# Editing a minibinder against Candida albicans CLN3

The target is the cyclin N-terminal domain of G1/S-specific cyclin CLN3 from Candida albicans.

Target sequence: EMLHHLLSVEAKTLPNLSLIEQQPEIKLGMRPLLLDFLMEVITILSLSRSTFPLTVNLIDRYCSTRIVKKQHYQLLGLTSLWISCKNLDSKFKVPTLNDLRKICVDSYYKELFVEMEKHILKSLEWVV

Starting binder: SPGEPLREGTLELELVKSRQTPEEQAEVLETNFKARMARLNPDARVLRVERDGDRVTVIYEVPESVYERAKASGLRPFPLFNLILLAAN

Backbone model:
Amino acid sequence: EMLHHLLSVEAKTLPNLSLIEQQPEIKLGMRPLLLDFLMEVITILSLSRSTFPLTVNLIDRYCSTRIVKKQHYQLLGLTSLWISCKNLDSKFKVPTLNDLRKICVDSYYKELFVEMEKHILKSLEWVV
Amino acid sequence: SPGEPLREGTLELELVKSRQTPEEQAEVLETNFKARMARLNPDARVLRVERDGDRVTVIYEVPESVYERAKASGLRPFPLFNLILLAAN
């Protein structure tokens, strides 16, 4: 049931993966590494099974339209996860900005998560 | 690579509050760190994972060139992912 829903949404909002290969700094081999990390976070936080596919969809859609520096690929990933769980998970499961900083070992300030969220939503024309 | 010296490093993490206990979180992290390190480089490995309350220390071993690239990058350690990301470049 969840898989059928995700396939339906994915068909309507599919990113063009060939455009992701045009990123100057993001190599396609980095994507599996990022996705493995995000699945680990989802598991630790006990987030819903639907959070992972939506997160992947947001990352790929953003990369199809925006250039991402390699040091910010993790920020894009973790912020996409944050957006996804705010849409799909119980409020008490959603990580706070402090939680996100712990997860990234203080690699990014809270303000940068908020700014990246705005950039992602803008690139998707606010359709999640 | 054969013959390249290995360098020991540590990564310190703080566990987040979740439905999983700190012990369950640490087990997931250890399993995943070992699996990811094996994909990084045949000479890379997790030596051990230690936990004290909410703090986890991962002791790992990587080729010196990987260690030095990570150190020179100026990027802060970020679970195992930063090491994997830097090594992939």

All structures and binding outcomes here are computed predictions, not measurements.

## Round 1: E to G at position 14, R to Y at 36, F to M at 78, P to L at 79

This variant's predicted binding is weaker than that of the starting binder, which remains the reference. The edits remove charges from the binder's first strand and first helix and alter a loop. Neither design docks convincingly, so contacts cannot explain the loss.

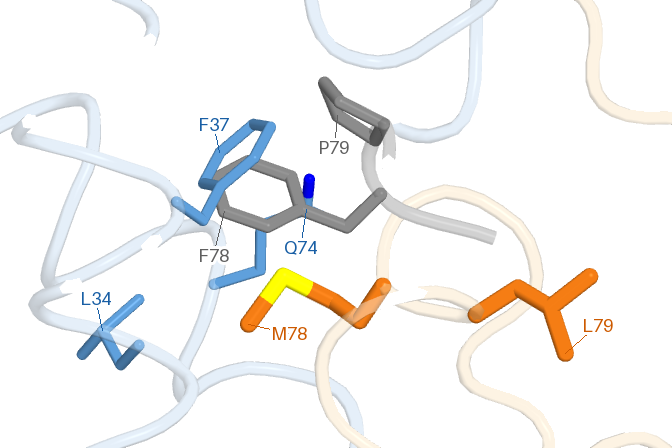
F to M at position 78 and P to L at 79, with old side chains gray, new ones orange, and target L34, F37 and Q74 blue. Only one of the repeated predictions is pictured each time, with dashes for its possible hydrogen bonds; the description keeps to bonds found in a majority of the models.

## Round 2: K to Y at position 17, N to Y at 32

For predicted binding, this pair is detrimental. With tyrosines added to a loop and the first helix, the binder still has no reliable placement to interpret.

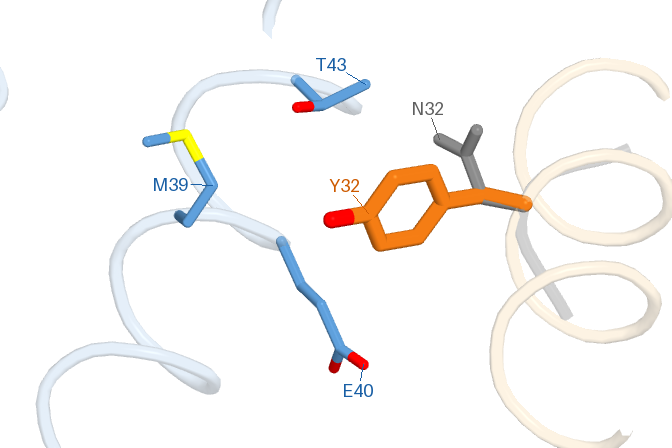
N to Y at position 32, with target M39, E40 and T43.

## Round 3: V to I at position 28, L to R at 29

The computed effect on binding is strongly positive, and this becomes the reference. The binder now docks convincingly. From its first helix, R29 forms a salt bridge with target E40 and rests against target I44, while I28 grazes target E40, T43 and I44.

Arginine plausibly suits this spot because its charged tip can pair with an acid while its long stem covers a hydrophobic neighbour. Neither edit is tested alone, though.

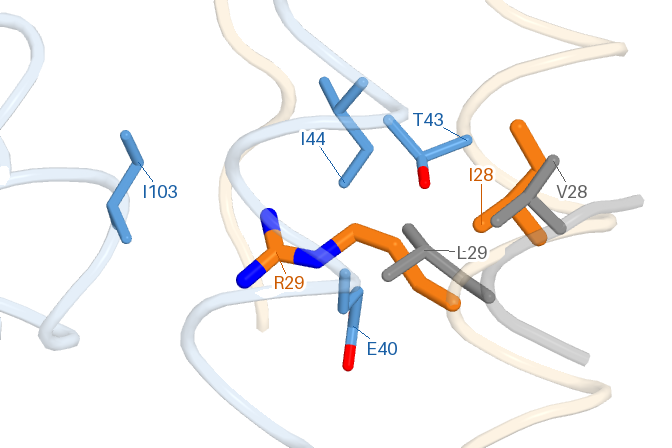
L to R at position 29 and V to I at 28, with target E40, T43, I44 and I103.

## Round 4: V to I at position 16, R to N at 36, P to T at 79, A to Y at 87

With these edits, the complex is expected to be about as stable as before, and the reference stays. Binder loop residue V16 sits against target D99, K102 and I103. In a shifted pose, I16 keeps the latter two and adds target I44 and L45.

Binder N36 gives up salt bridges to target D36 and E40, T79 trades target F37 for V105, and Y87 makes no lasting contact. New packing may offset the lost charge pairs.

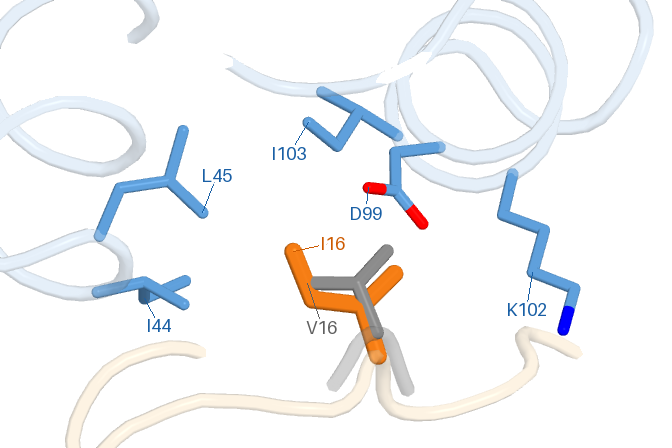
V to I at position 16, with target I44, L45, K102 and I103.

## Round 5: V to H at position 16, P to S at 79, L to D at 83

Predicted binding comes out far weaker than for the reference, and reliable docking is lost. Previously, binder V16 nestled against target D99, K102 and I103, P79 against target F37, and L83 brushed target Q74. All three replacements are more polar, which probably undermines that packing.

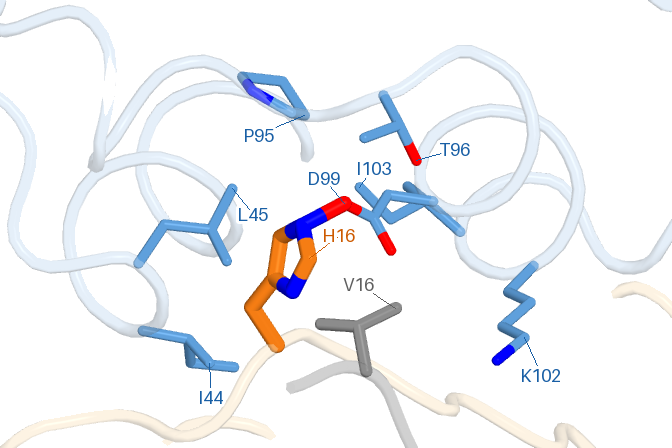
V to H at position 16, with target L45, D99, K102 and I103.

## Round 6: R to N at position 36, R to H at 39

The model says this pair leaves binding about level, so the reference stays. Binder N36 again loses the salt bridges to target D36 and E40, and H39 only skims target L33, much as R39 did. The pose shifts and adds packing elsewhere, so those bridges appear replaceable.

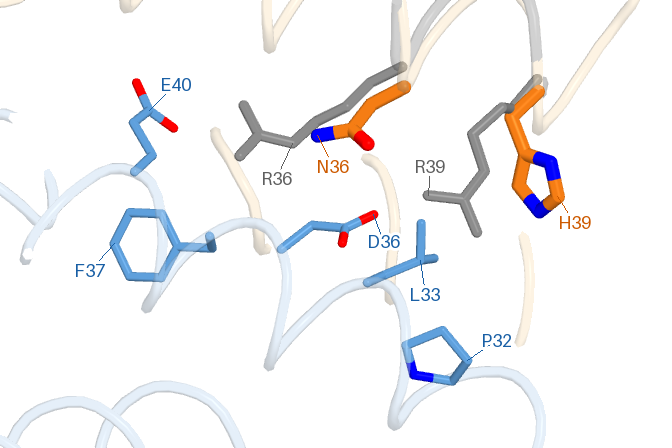
R to N at position 36 and R to H at 39, with target L33, D36 and E40.

## Round 7: Q to A at position 20, L to K at 75

This variant is predicted to bind far more weakly than the reference, with no dependable pose. Binder Q20 hydrogen-bonded to the backbone of target T43 and leaned on target I44, while L75 lay against target Q71. Alanine's side chain cannot make that bond, and lysine puts charge at a packing site. Either loop edit could be responsible.

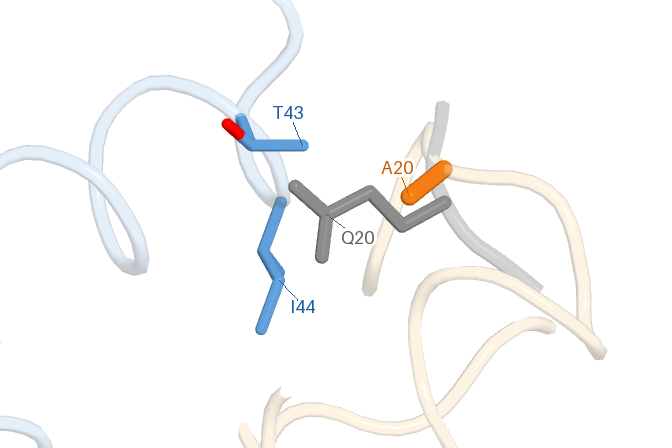
Q to A at position 20, with target T43 and I44.

## Round 8: L to Q at position 80, L to V at 86, A to T at 87

These edits are detrimental to modelled binding. Binder position 80 moves from brushing target Q74 to lying against target F37, while T87 meets target L33 and V86 still just grazes it. The pose shifts, however, costing binder S18 its hydrogen bond to the backbone of target I44 and R36 its bridge to target D36. Both losses were tolerated earlier, so the cause is unclear.

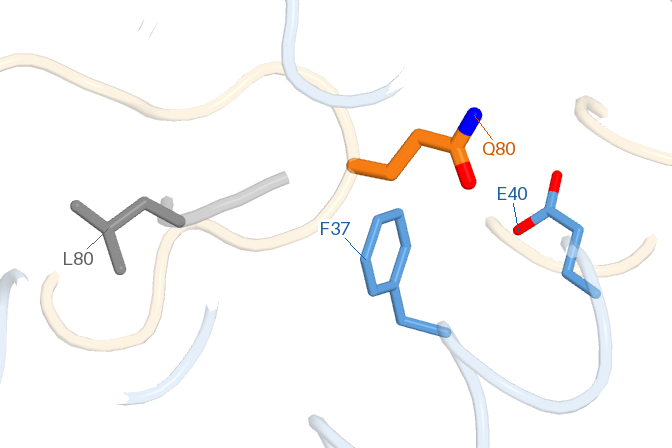
L to Q at position 80, with target F37 and E40.

## Round 9: E to K at position 27, L to F at 80, N to D at 89

The predicted effect on binding is positive, and all three edits join the reference. None of the new residues steadily touches the target, and position 80 loses its light contact with target Q74. Binder L11 gains packing against target V105, but the contacts offer little further explanation.

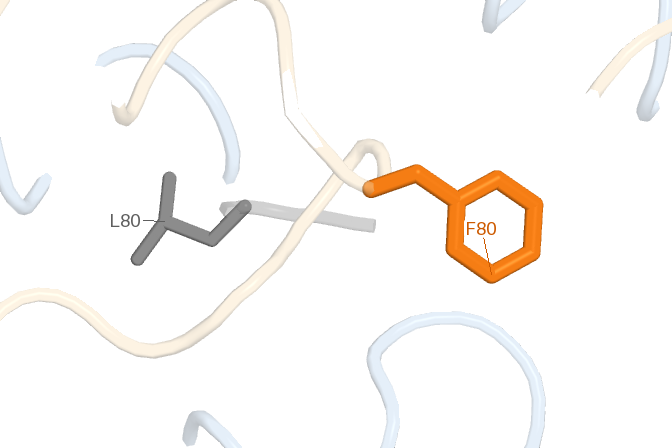
L to F at position 80, with no target residue close enough to draw.

## Round 10: E to T at position 12, K to E at 27, F to L at 80

If the binder takes these edits, the complex is expected to be less stable. Binder T12 grazes target V105 as E12 did, and E27 makes no steady contact. L80 now meets target F37 and Q74, but binder L11 loses target V105 and V16 loses target D99. Undoing two of the previous edits may matter through effects elsewhere in the interface.

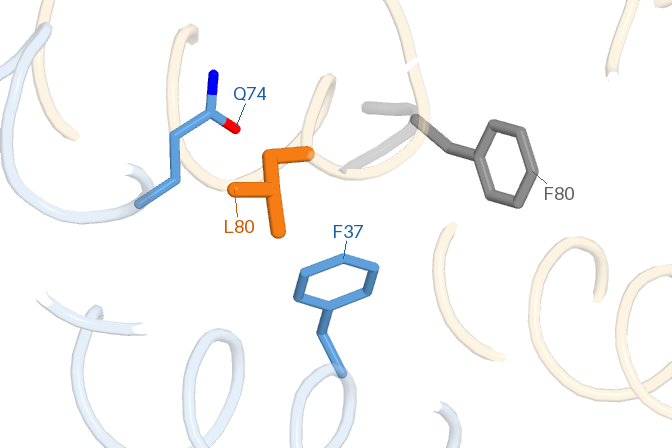
F to L at position 80, with target F37 and Q74.

## Round 11: R to K at position 36, L to Y at 75, L to E at 86

Computed binding comes out about equal to the reference, which is kept. Binder K36 retains the bridge to target E40 but not D36. Y75 exchanges packing against target Q71 for hydrogen bonds to target Q74 and S107, and E86 leaves target M30 to pair with target K70. The new polar contacts seem only to repay what is lost.

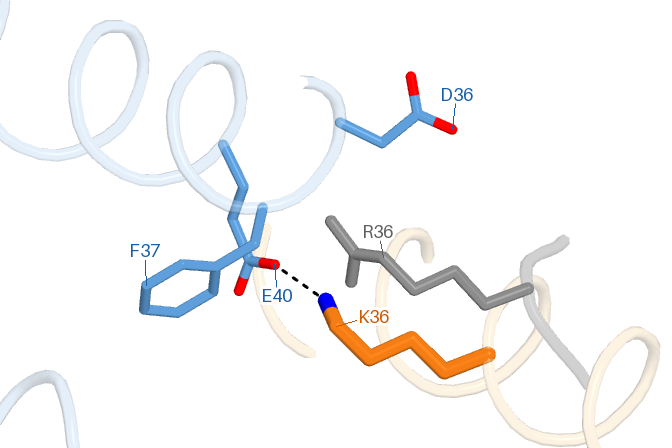
R to K at position 36, with target D36, F37 and E40.

## Round 12: G to V at position 9, E to T at 12, K to R at 71, F to N at 78

The model says this set strengthens the interface, making it the reference. Binder F78 had no steady contact, whereas N78 hydrogen-bonds to target Q74 and S107 and touches target V105. The pose shifts, bringing binder F80 onto hydrophobic target L33 and L34.

Binder V9 and R71 make no lasting contact, and T12 still skims target V105. The loop's new contacts are a plausible cause, but no edit is isolated.

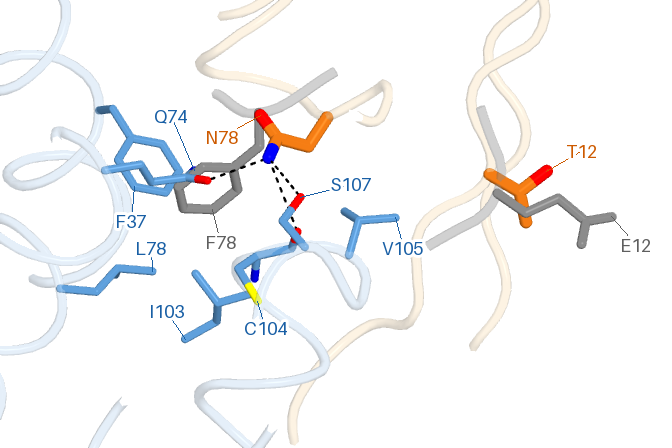
F to N at position 78 and E to T at 12, with target Q74, V105 and S107.

## Round 13: S to V at position 18, Q to L at 25, F to S at 81

Predicted binding for this variant is far weaker than for the reference, and docking becomes uncertain. Binder S18 hydrogen-bonded to the backbone of target I44, Q25 lay against that same residue, and F81 covered target Q71 and Q74. Valine lacks the hydroxyl and serine lacks the ring, so both bonding and packing probably suffer.

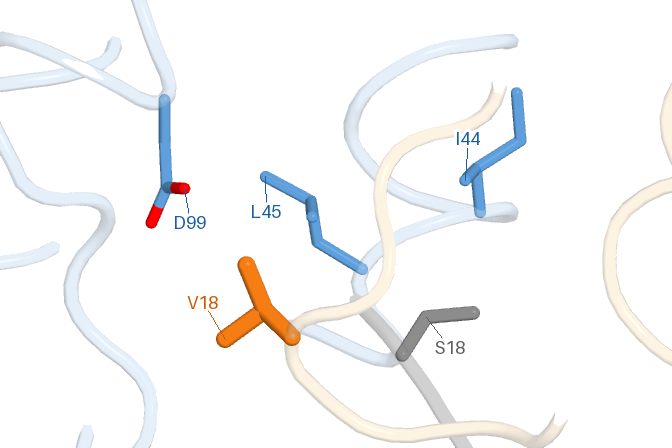
S to V at position 18, with target I44, L45 and D99.

## Round 14: Y to F at position 60, F to S at 80, L to K at 83

For predicted binding, these edits are severely detrimental. Binder F80 spanned target L33, L34, F37 and Q74, while S80 reaches only F37. Binder K83 brings a charged side chain against target L33, and position 60 remains without steady contact. Poorer coverage of this greasy patch is a likely explanation.

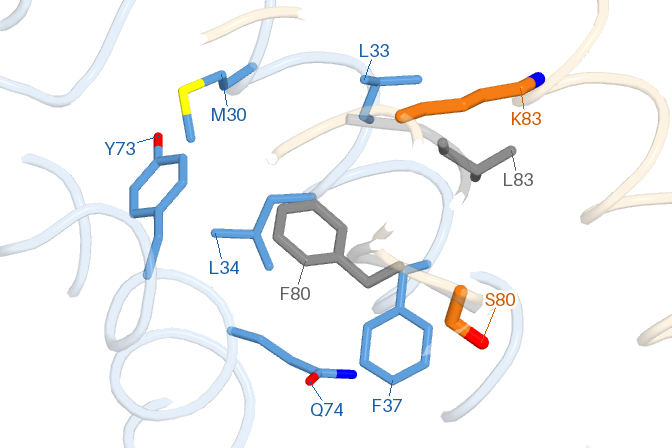
F to S at position 80 and L to K at 83, with target L33, L34, F37 and Q74.

## Round 15: A to V at position 26, V to I at 62, V to I at 66

The effect on computed binding is positive, and this becomes the reference. None of these positions steadily contacts the target before or after, so the larger side chains may act through the binder's own packing. As the pose shifts, binder V16 gains target L45, R19 gains target S46 and I28 gains target I44. Binder E14 also escapes the like charge of target D106, although N78 loses its bond to target Q74.

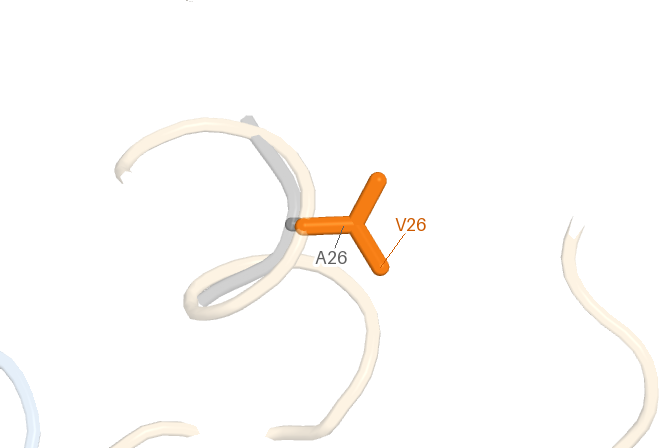
A to V at position 26, with no target residue close enough to draw.

## Round 16: Q to L at position 20, R to I at 29, A to W at 88

With these edits, the complex is expected to be far less stable, and no reliable pose remains. Binder L20 cannot replace the side-chain bond to target T43. Nor can I29 reproduce arginine's salt bridge to target E40 or its hydrogen bond to the backbone of target I103. Tryptophan may also crowd target M30, where the small binder A88 fitted.

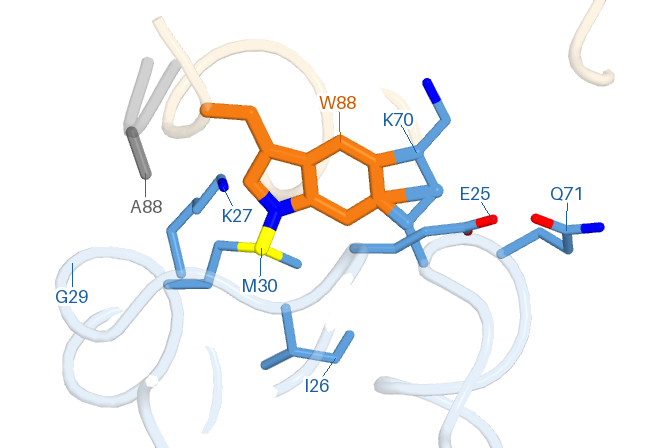
A to W at position 88, with target K27, M30 and K70.

## Round 17: V to H at position 16, R to Y at 39, D to E at 89

Modelled binding comes out far weaker than for the reference, again without convincing docking. Binder V16 fitted among target L45, D99, K102 and I103, R39 lay on target L33, and D89 paired with target K70. This second collapse involving H16 suggests that a polar ring fits poorly there, though other edits accompany it both times.

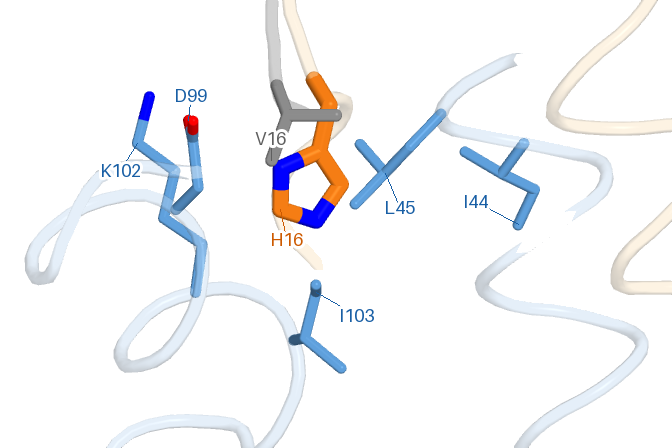
V to H at position 16, with target L45, D99, K102 and I103.

## The resulting design and what the target wants

The best design comes from round 15 and also carries the edits of rounds 3, 9 and 12. Its predicted binding is far stronger than that of the starting binder.

Final binder: SPGEPLREVTLTLELVKSRQTPEEQVKIRETNFKARMARLNPDARVLRVERDGDRVTVIYEIPESIYERARASGLRPNPFFNLILLAAD

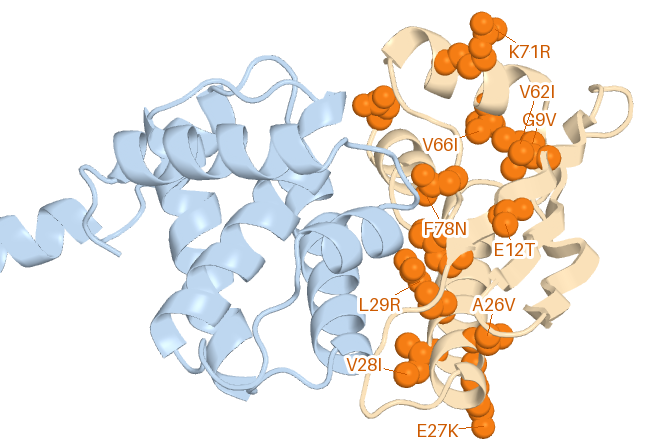
The final complex, with the target pale blue, the binder pale orange and side chains that differ from the start as orange spheres.

The predictions favor a binder that surrounds target I44. Binder R29 pairs with target E40, Q25 and I28 supply packing, and S18, R19 and Q20 hydrogen-bond to the target backbone. Nearby, binder position 16 appears to suit a branched aliphatic residue, valine or isoleucine.

They also favor aromatic side chains at binder positions 80 and 81. In the final pose, F80 meets target V105 and F81 covers target L34, F37 and Q74. Binder L75, I84, L85 and A88 extend the packing across target M30, L33, K70 and Q71, while D89 pairs with target K70. Binder position 36 is more forgiving, and residues outside the interface are worth varying.

The predictions argue against histidine at binder position 16, stripping the polar groups from 18, 20 or 29, serine at 80 or 81, charge at 75 or 83, and bulk at 88. Each of these warnings is inferred from edits made in combination.